User: An arginine on a loop of dTDP-4-dehydrorhamnose 3,5-epimerase, from Actinomycetes, meets two aspartates of my antibody Fv.

Target: MPFPAHGSSPTQHADARGVFFEWFTDREFTGLAGHRFDLRQANCSVSGAGVLRGLHFAQLPPGQAKYVTCVSGSVFDVVVDIRVGSPTYGRWDAVLLDARDRRSVYLAAGLAHGFVALQDDSTVMYLCSAEYDPQREHTISATDPAIGIDWPDDHPLVVSERDRDAPTLAEVRAAGLLPAWDQT

Starting Fv: VH: QVQLVQSGGGVVQPRRSLRLSCAASGFTFSDYDMHWVRQAPGKGLEWVAVIYDGGYNKYYADSVKGRFTVSRDNSKNTLYLQMNSLRAEDTSVYYCARGPGGFFLLALFSAYFATWGQGTLVTVSS VL: QPVLTQPPSASGSPGQRVTISCSGSSSKTPRRPFNWYQQLPGTAPKLLIYSNNERPSGVPDRFSGSKSGTSASLAISGLQSEDEAVYYCAAAFLTSEYYDVFGGGTKLTVL

The predicted pose of the binder on its target:
């Protein structure tokens, strides 16, 4: 099973008026992921420097895939593999998303997502493969030492009570809420 | 076949400038982050700089920040290093290296260098 | 800027197993994957191990890598004379900026 998170960089077309770019196209996404993105919702957040959001995931089925970009400012964007039985279970990785290279990252369903804003007015937009369902969306502690995410410390972290009080990865696993990695 | 071919080295006096080139072939150059790594005579490897695949974000080692500028021309498949205000301690063999291509996230943050240029000697002497 | 510390030298006889260590010296020891490079005299470095323990195509399985907490190790079993080289560990650091660090290198002598 290939690793289910990918980044991409758009071609940017600059002129005297500014810049134009296509940050999502069906053709480029299908070439990258091997399937179409089933768009059901698009979200936007605007965050001050040091604001940490996550880690969030949606319970399978159906789960929620995300296609994430930063249209203004900069974020340290984190993906965690939370699929029970995966060879990379509990591992994390990060990418800088900003309004310079304008990178995007695709997360398949079954991954957890979070980020910290590195600048004021950091604006993250993302496409979702499922609409928000509060009964199926869950939070894992972003500071869980078993995951061990190295969040940048340039600013004091600002975390919502819900995200701050979130259970550890092990506690969410024990509650039976984590997706299973299906190698068969 | 994947190849990085370097040019532009030589002997230069302190406080002068020099530009290195690294020509790529055998792969889609615009899909890859590109790096510079140097090695002083008889010493270890020192990472110098990276330029992301789009050419917009650039990061530098503290030892060269403010003096060196990395750039790329994706239409010519060429990576550059502009070295200004050169010092004796900049004397090194300079390598270009290809970073990971395509964003498989775990591979990106390993920043491994599977392909290296042949190296170009820069000597800074009075 | 973080530092990766390696012993300056190591040695072994043909057929033996040797290990080369790599450790961070700062409080921000990297949790990111370690890579290993082999440099033969007069040549460019060659990728030997990436992502802590992965071997590129063409690297014999007698080369292995591991990570334990903030430290990494390269093991070479069945030591051969052509393994005489300098070995470097490396890791990327991503905070609000990107940078890479190489260890100081370990010169391996085959006795």
């Amino acid at each position: 099973m290939p690793f289910p998170a990918h980044g991409s960089s758009p071609t940017q077309h600059a002129d005297a008026r500014g810049v134009f770019f296509e940050w999502f196209t069906d053709r480029e996404f299908t070439g990258l992921a091997g399937h179409r993105f089933d768009l059901r919702q698009a979200n936007c957040s605007v965050s001050g420097a040091g604001v940490l959001r996550g880690l969030h995931f949606a319970q399978l089925p159906p789960g929620q895939a995300k296609y994430v970009t930063c249209v203004s400012g900069s974020v340290f964007d984190v993906v965690v593999d939370i699929r029970v039985g995966s060879p990379t279970y509990g591992r994390w990785d990060a990418v800088l998303l900003d309004a310079r290279d304008r990178r995007s990252v695709y997360l398949a369903a079954g991954l957890a997502h979070g980020f910290v804003a590195l600048q004021d007015d950091s604006t993250v937009m993302y496409l979702c493969s499922a609409e928000y369902d509060p009964q199926r969306e869950h939070t894992i502690s972003a500071t869980d030492p078993a995951i061990g995410i190295d969040w940048p410390d340039d600013h004091p972290l600002v975390v919502s009570e819900r995200d701050r009080d979130a259970p550890t990865l092990a506690e969410v696993r024990a509650a039976g809420l984590l997706p299973a990695w299906d190698q068969t | 076949q994947v190849q990085l071919v370097q040019s532009g080295g030589g002997v230069v006096q302190p406080r002068r400038s020099l530009r290195l080139s690294c020509a790529a072939s055998g792969f889609t150059f615009s899909d890859y982050d590109m790096h510079w790594v140097r090695q002083a005579p008889g010493k270890g490897l020192e990472w110098v700089a990276v330029i992301y695949d789009g050419g917009y974000n650039k990061y530098y080692a503290d030892s060269v920040k403010g003096r060196f500028t990395v750039s790329r021309d994706n239409s010519k498949n060429t990576l550059y290093l502009q070295m200004n205000s050169l010092r004796a301690e900049d004397t090194s063999v300079y390598y270009c290296a290809r970073g990971p291509g395509g964003f498989f996230l775990l591979a990106l943050f390993s920043a491994y260098f599977a392909t290296w240029g042949q190296g170009t000697l820069v000597t800074v002497s009075s | 800027q973080p530092v990766l510390t390696q012993p300056p030298s190591a040695s072994g006889s043909p057929g033996q197993r040797v290990t080369i260590s790599c450790s961070g010296s700062s409080s921000k020891t990297p949790r990111r994957p370690f890579n290993w490079y082999q440099q033969l005299p007069g040549t460019a470095p060659k990728l030997l191990i990436y992502s802590n323990n992965e071997r590129p195509s063409g690297v014999p399985d007698r080369f292995s890598g591991s990570k334990s907490g903030t430290s990494a190790s390269l093991a070479i079993s069945g030591l051969q004379s052509e393994d005489e080289a300098v070995y470097y560990c490396a890791a990327a650091f991503l905070t609000s900026e990107y940078y890479d660090v190489f260890g100081g290198g370990t010169k391996l002598t085959v006795l």

Expert: All structures and outcomes here are computed predictions, and real binding may differ. Numbering is sequential along each chain. Antibody residues are marked heavy or light; the others are the target's. The reference is the best design so far.

User: Is heavy Tyr56Phe/Asn57Tyr a worse binder than the start?

Expert: Heavy Tyr56 rests against Gln12, Arg100 and Asp101; heavy Asn57 hydrogen-bonds to Asp98, Arg100 and Asp101. Yes, predicted binding is far worse. No reliable pose emerges; lost polar groups or added bulk may disturb the fit to this charged loop.

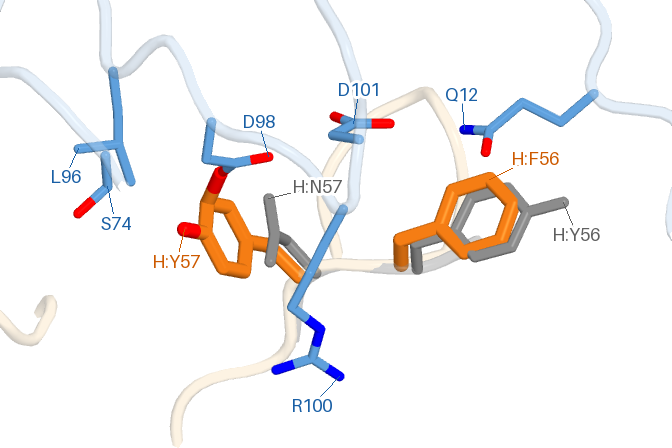
Heavy Tyr56Phe/Asn57Tyr, with old side chains gray, new ones orange, and target residues including Asp101 blue. Throughout, dashed lines are the polar contacts of just the one model drawn; the text counts only contacts that most of the models share.

User: Imagine heavy Tyr52Val/Asp53Ser/Tyr56Leu. How would affinity compare?

Expert: Both tyrosines touch Asp101, while heavy Asp53 bonds to Ser9 and Arg103. Expected affinity is much lower. The mutant cannot be placed confidently, perhaps because two aromatic surfaces disappear.

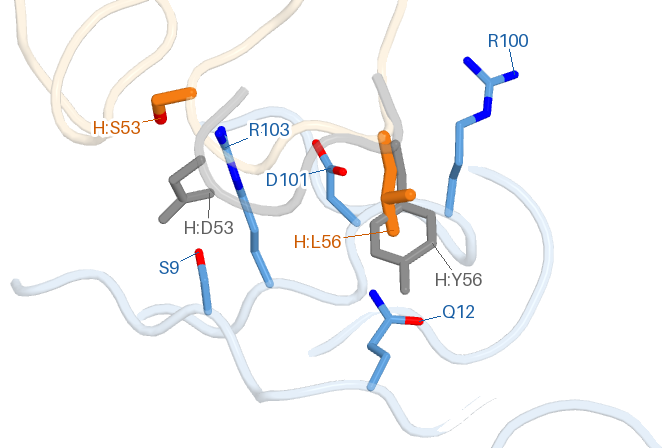
Heavy Asp53Ser/Tyr56Leu with target Ser9, Asp101 and Arg103.

User: What happens with heavy Tyr52Trp and light Glu97Thr?

Expert: Heavy Tyr52 lies against Asp101 and Arg103; light Glu97 has no lasting contact. Predicted binding improves, and both mutations enter the reference. The tryptophan also reaches Leu96, so its larger ring plausibly helps, though the mutations are not tested separately.

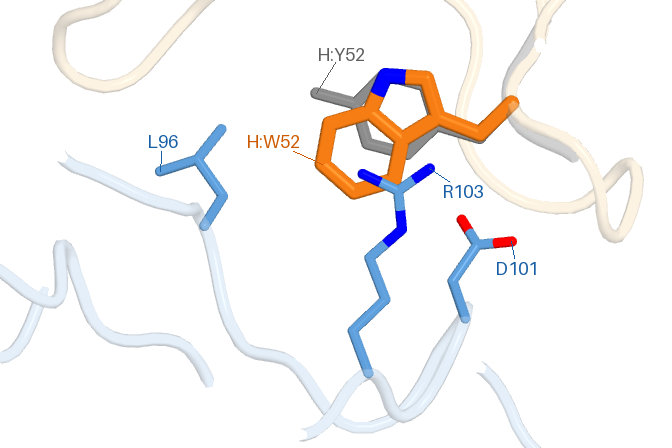
Heavy Tyr52Trp with target Leu96, Asp101 and Arg103.

User: Is binding worse after heavy Asp53Ile and light Thr95Arg?

Expert: Heavy Asp53 forms a salt bridge with Arg103; light Thr95 grazes Phe76, Leu96 and Pro152. Yes, it is predicted to be far worse, with no dependable pose. Isoleucine's side chain cannot hydrogen-bond, and arginine may suit those nonpolar neighbours poorly.

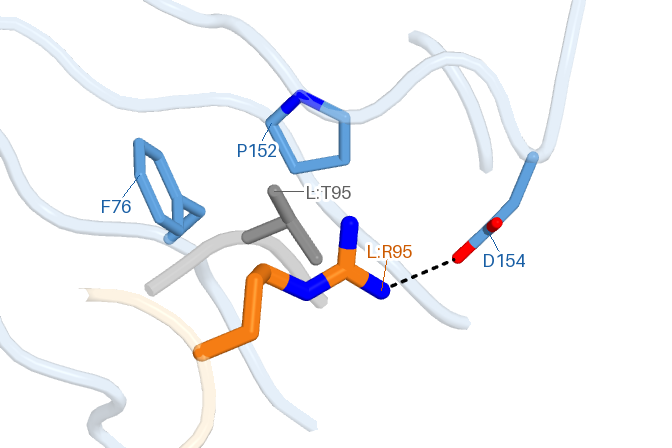
Light Thr95Arg with target Phe76, Pro152 and Asp154.

User: How would affinity compare with heavy Asp33Val/Leu105Val?

Expert: Heavy Asp33 pairs with Arg103; heavy Leu105 contacts Ala5, His6, Val79 and Val105. Modelled affinity is lower. The salt bridge vanishes and heavy Val105 touches Arg103 instead of its former partners; either change could be responsible.

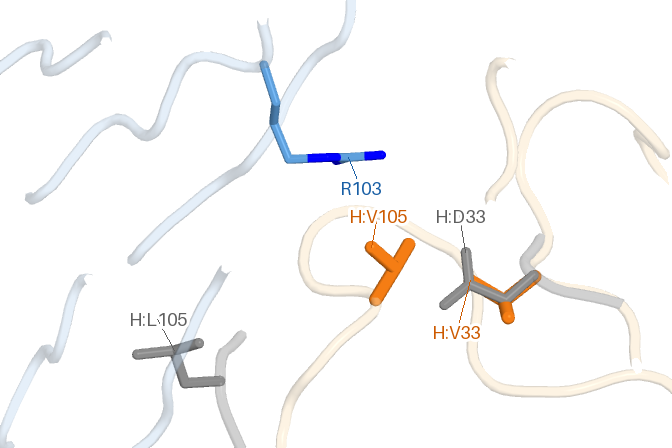
Heavy Asp33Val/Leu105Val with target Arg103, the old binder overlaid on the new pose.

User: What does light Arg32Asn/Ser96Tyr do?

Expert: Light Arg32 pairs with Asp93; light Ser96 hydrogen-bonds to Asp154 beside Leu118 and Pro152. Computed binding deteriorates sharply. The pose is uncertain, but a lost charge pair and crowding are plausible causes.

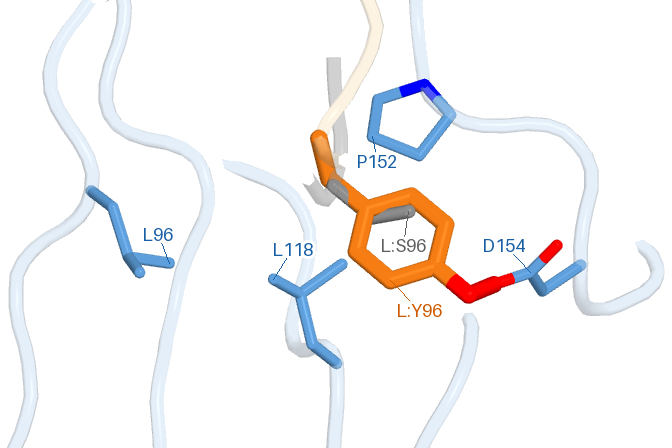
Light Ser96Tyr with target Leu118, Pro152 and Asp154.

User: Does heavy Tyr59Arg/Phe103Lys/Phe104Tyr bind worse?

Expert: Heavy Tyr59 touches Leu96, and both phenylalanines touch His6. Yes, far worse in the prediction. The pose shifts and these contacts fade, although the lysine keeps a backbone bond to Gly7. Charged side chains probably replace the aromatic packing poorly.

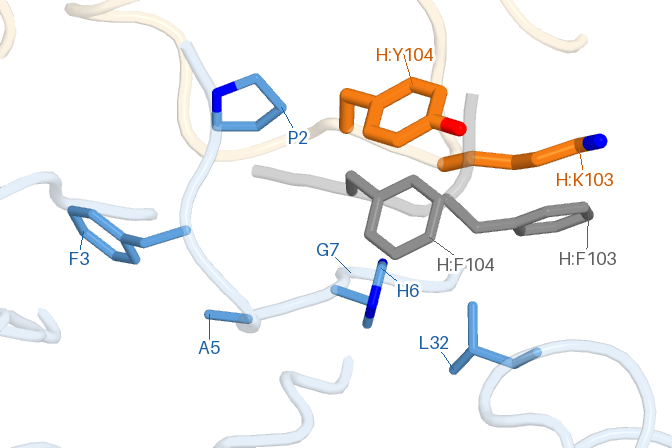
Heavy Phe103Lys/Phe104Tyr with target His6 and Gly7.

User: Suppose we take heavy Phe109Leu and light Ser96Asn. How does affinity compare?

Expert: Heavy Phe109 meets Phe3 and Asp93; light Ser96 meets Leu118, Pro152 and Asp154. Predicted affinity is much lower. The leucine disengages and the asparagine retains only Asp154, suggesting that this hydrogen bond alone is insufficient.

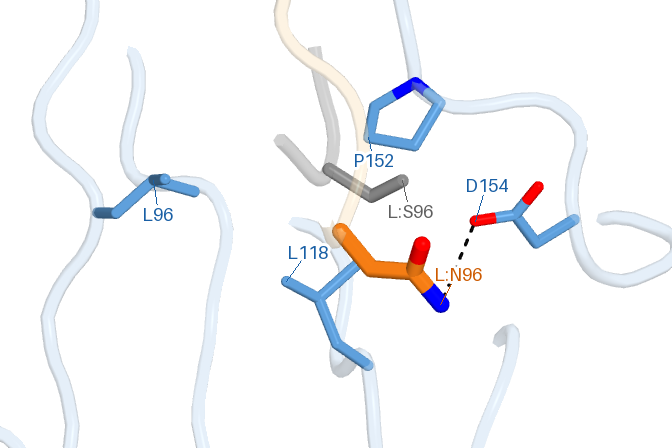
Light Ser96Asn with target Leu118, Pro152 and Asp154.

User: What happens with heavy Asp33Trp/Phe104Tyr/Phe109Ser?

Expert: The aspartate pairs with Arg103; the phenylalanines cover His6, Phe3 and Asp93. Binding is expected to deteriorate greatly. Heavy Tyr104 keeps His6, but the tryptophan only brushes Arg103, and the serine only Asp93. The missing salt bridge probably contributes.

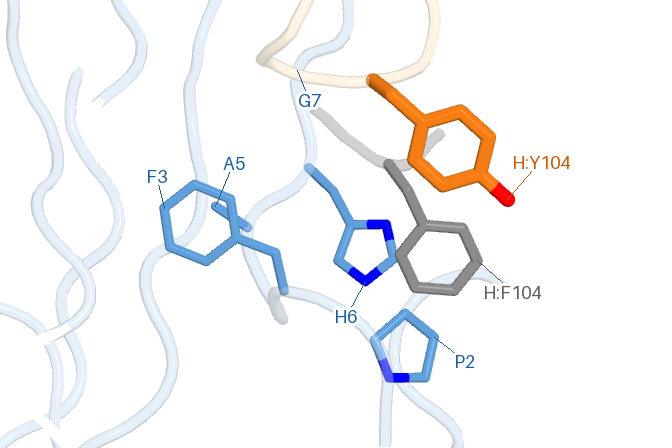
Heavy Phe104Tyr with target Phe3, Ala5 and His6.

User: Is heavy Tyr56Asn/Phe103Thr worse than the reference?

Expert: Heavy Tyr56 spans Gln12, Arg100 and Asp101; heavy Phe103 leans on His6. Yes, modelled binding is far worse. No trustworthy pose appears, possibly because small polar groups cannot cover what the rings do.

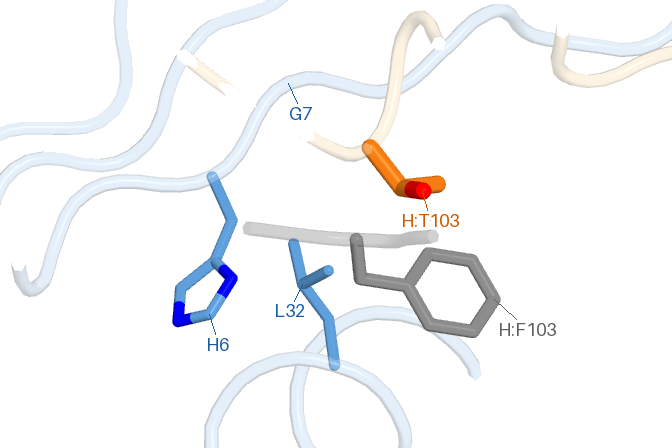
Heavy Phe103Thr with target His6, Gly7 and Leu32.

User: Picture heavy Asn57Thr/Ala107Phe. Where would affinity stand?

Expert: Heavy Asn57 bonds to Asp98, Arg100 and Asp101; heavy Ala107 has no stable partner. Predicted affinity is higher, and both mutations carry forward. The threonine still bonds to Asp98 and Asp101, while the phenylalanine reaches Asp81, Thr88, Arg91, Trp92 and Asp93. That added packing may contribute.

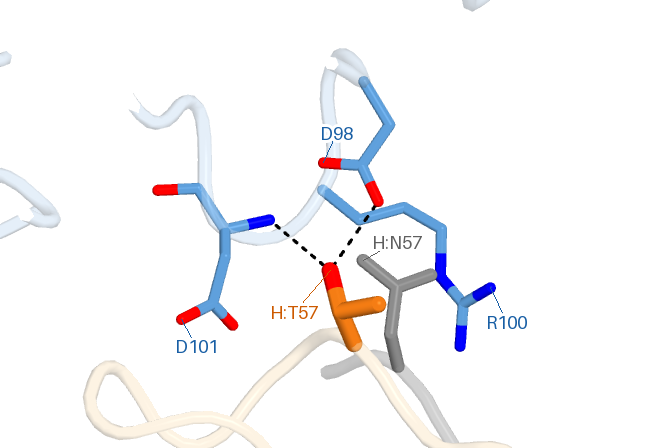
Heavy Asn57Thr with target Asp98, Arg100 and Asp101.

User: What follows from heavy Pro100Ala/Phe109Tyr and light Leu94Ile?

Expert: Heavy Pro100 lacks lasting contact, heavy Phe109 now just grazes Asp93, and light Leu94 covers Phe76 and Ala94 through Leu96. Computed binding improves, making this the reference. Neither new heavy residue engages steadily, and the isoleucine keeps only Leu96. Heavy Phe103 and Leu106 change contacts, but no clear explanation emerges.

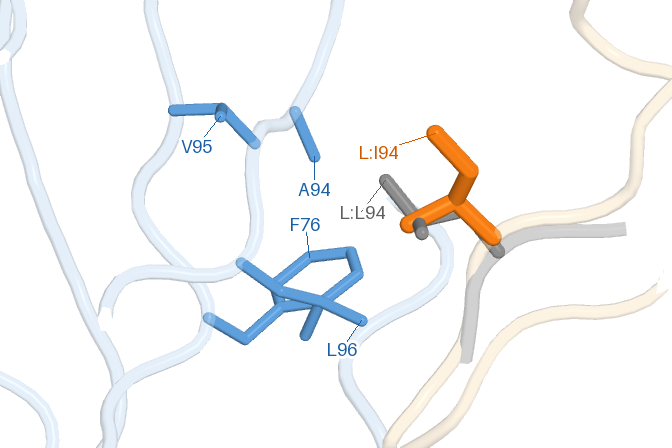
Light Leu94Ile with target Phe76, Ala94, Val95 and Leu96.

User: Does heavy Trp52Asn/Tyr56Thr weaken binding?

Expert: Together these rings cover Gln12, Leu96, Arg100, Asp101 and Arg103. Yes, predicted binding is far weaker. The mutant finds no convincing placement, suggesting that this patch needs broad side chains.

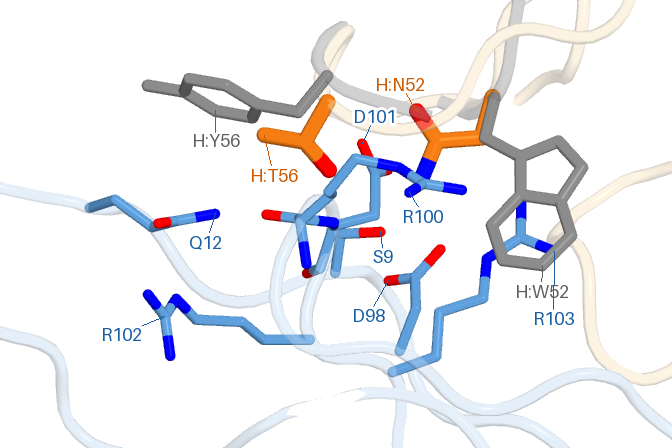
Heavy Trp52Asn/Tyr56Thr overlaid on the earlier pose, with target Arg100, Asp101 and Arg103.

User: Imagine only heavy Asp33Ile/Trp52Phe. How would affinity compare?

Expert: Both original residues engage Arg103, the tryptophan also Leu96 and Asp101. Expected affinity is lower. The pose shifts, the salt bridge goes, and the phenylalanine merely skims Leu96 and Asp101. Releasing Arg103 is a likely cause.

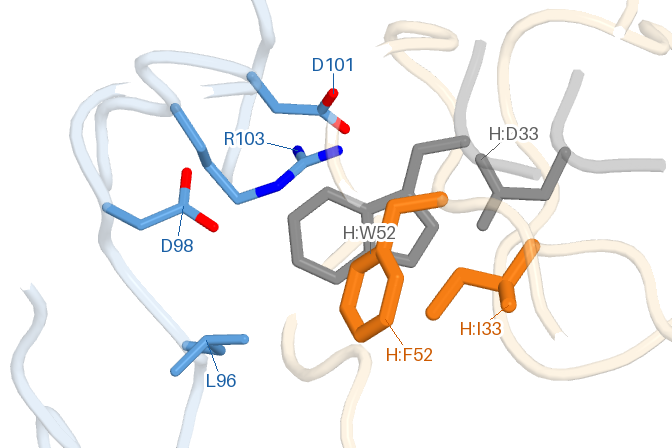
Heavy Asp33Ile/Trp52Phe with target Leu96, Asp101 and Arg103.

User: What happens with heavy Trp52Leu and light Ser96Gly?

Expert: Heavy Trp52 covers Leu96, Asp101 and Arg103; light Ser96 bonds to Asp154. Modelled binding deteriorates severely, leaving the pose unresolved. Losing the ring, the hydroxyl or both could explain it.

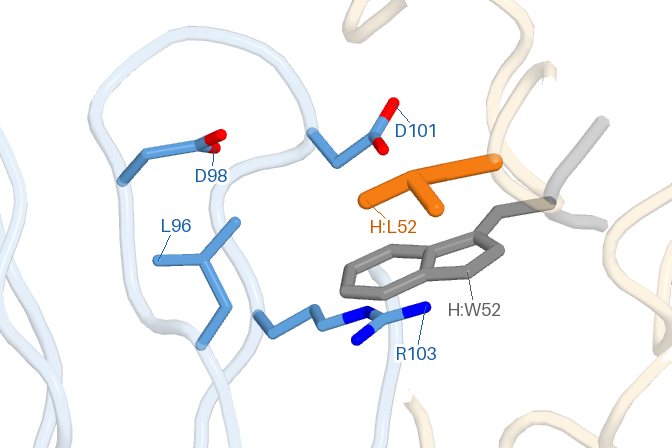
Heavy Trp52Leu with target Leu96, Asp101 and Arg103.

User: Is heavy Asp53Ser/Phe107Leu/Ser110Glu a worse binder?

Expert: Heavy Asp53 bonds to Ser9 and Arg103 but lies near the like-charged Asp101. Heavy Phe107 touches Phe3 and Arg91 through Asp93; heavy Ser110 has no steady partner. No, it is predicted to bind better, and all three are kept. The new serine hydrogen-bonds to Arg103, perhaps with less repulsion from Asp101. The leucine contacts Phe3, Thr88, Arg91 and Asp93, adding a backbone bond to Asp93, while the glutamate stays unengaged.

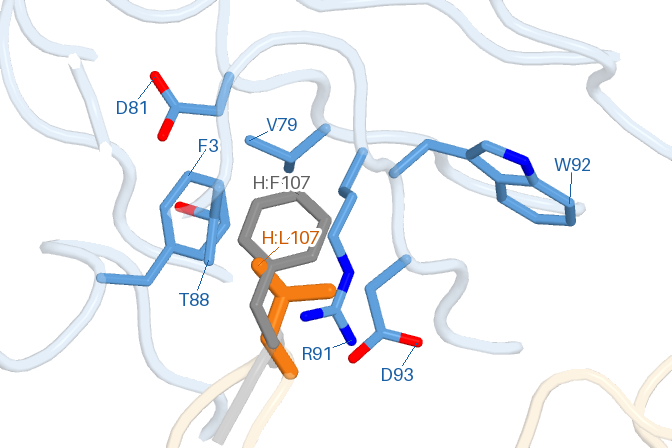
Heavy Phe107Leu with target Phe3, Thr88, Arg91 and Asp93.

User: Which design is best overall?

Expert: That last mutant, which has a confidently modelled interface and far better predicted binding than the start.

Its sequence: VH: QVQLVQSGGGVVQPRRSLRLSCAASGFTFSDYDMHWVRQAPGKGLEWVAVIWSGGYTKYYADSVKGRFTVSRDNSKNTLYLQMNSLRAEDTSVYYCARGAGGFFLLLLYEAYFATWGQGTLVTVSS VL: QPVLTQPPSASGSPGQRVTISCSGSSSKTPRRPFNWYQQLPGTAPKLLIYSNNERPSGVPDRFSGSKSGTSASLAISGLQSEDEAVYYCAAAFITSTYYDVFGGGTKLTVL

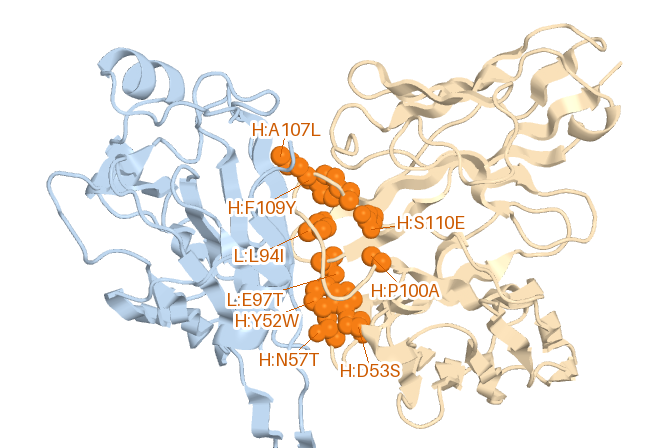
The final complex, with the target pale blue, the binder pale orange and changed side chains as orange spheres.

User: What does this target want from a binder?

Expert: The predictions favor surrounding Arg103 with an acid at heavy 33, tryptophan at heavy 52 and a small hydrogen-bonding residue at heavy 53. Heavy Tyr56 and a compact polar residue at heavy 57 suit the loop around Asp101. Heavy Phe103, Phe104, Leu106 and Leu107 supply nonpolar packing and backbone bonds across the target's N-terminal stretch and the strand around Asp93. Light Arg31 and Arg32 complement Asp150 and Asp93, light Ile94 covers Phe76 and Leu96, and light Ser96 bonds to Asp154.

They disfavor removing the acid at heavy 33, shrinking the rings at heavy 52 or 56, making heavy 103 polar, or replacing light Ser96. Every mutant combines mutations, so these individual preferences remain inferences.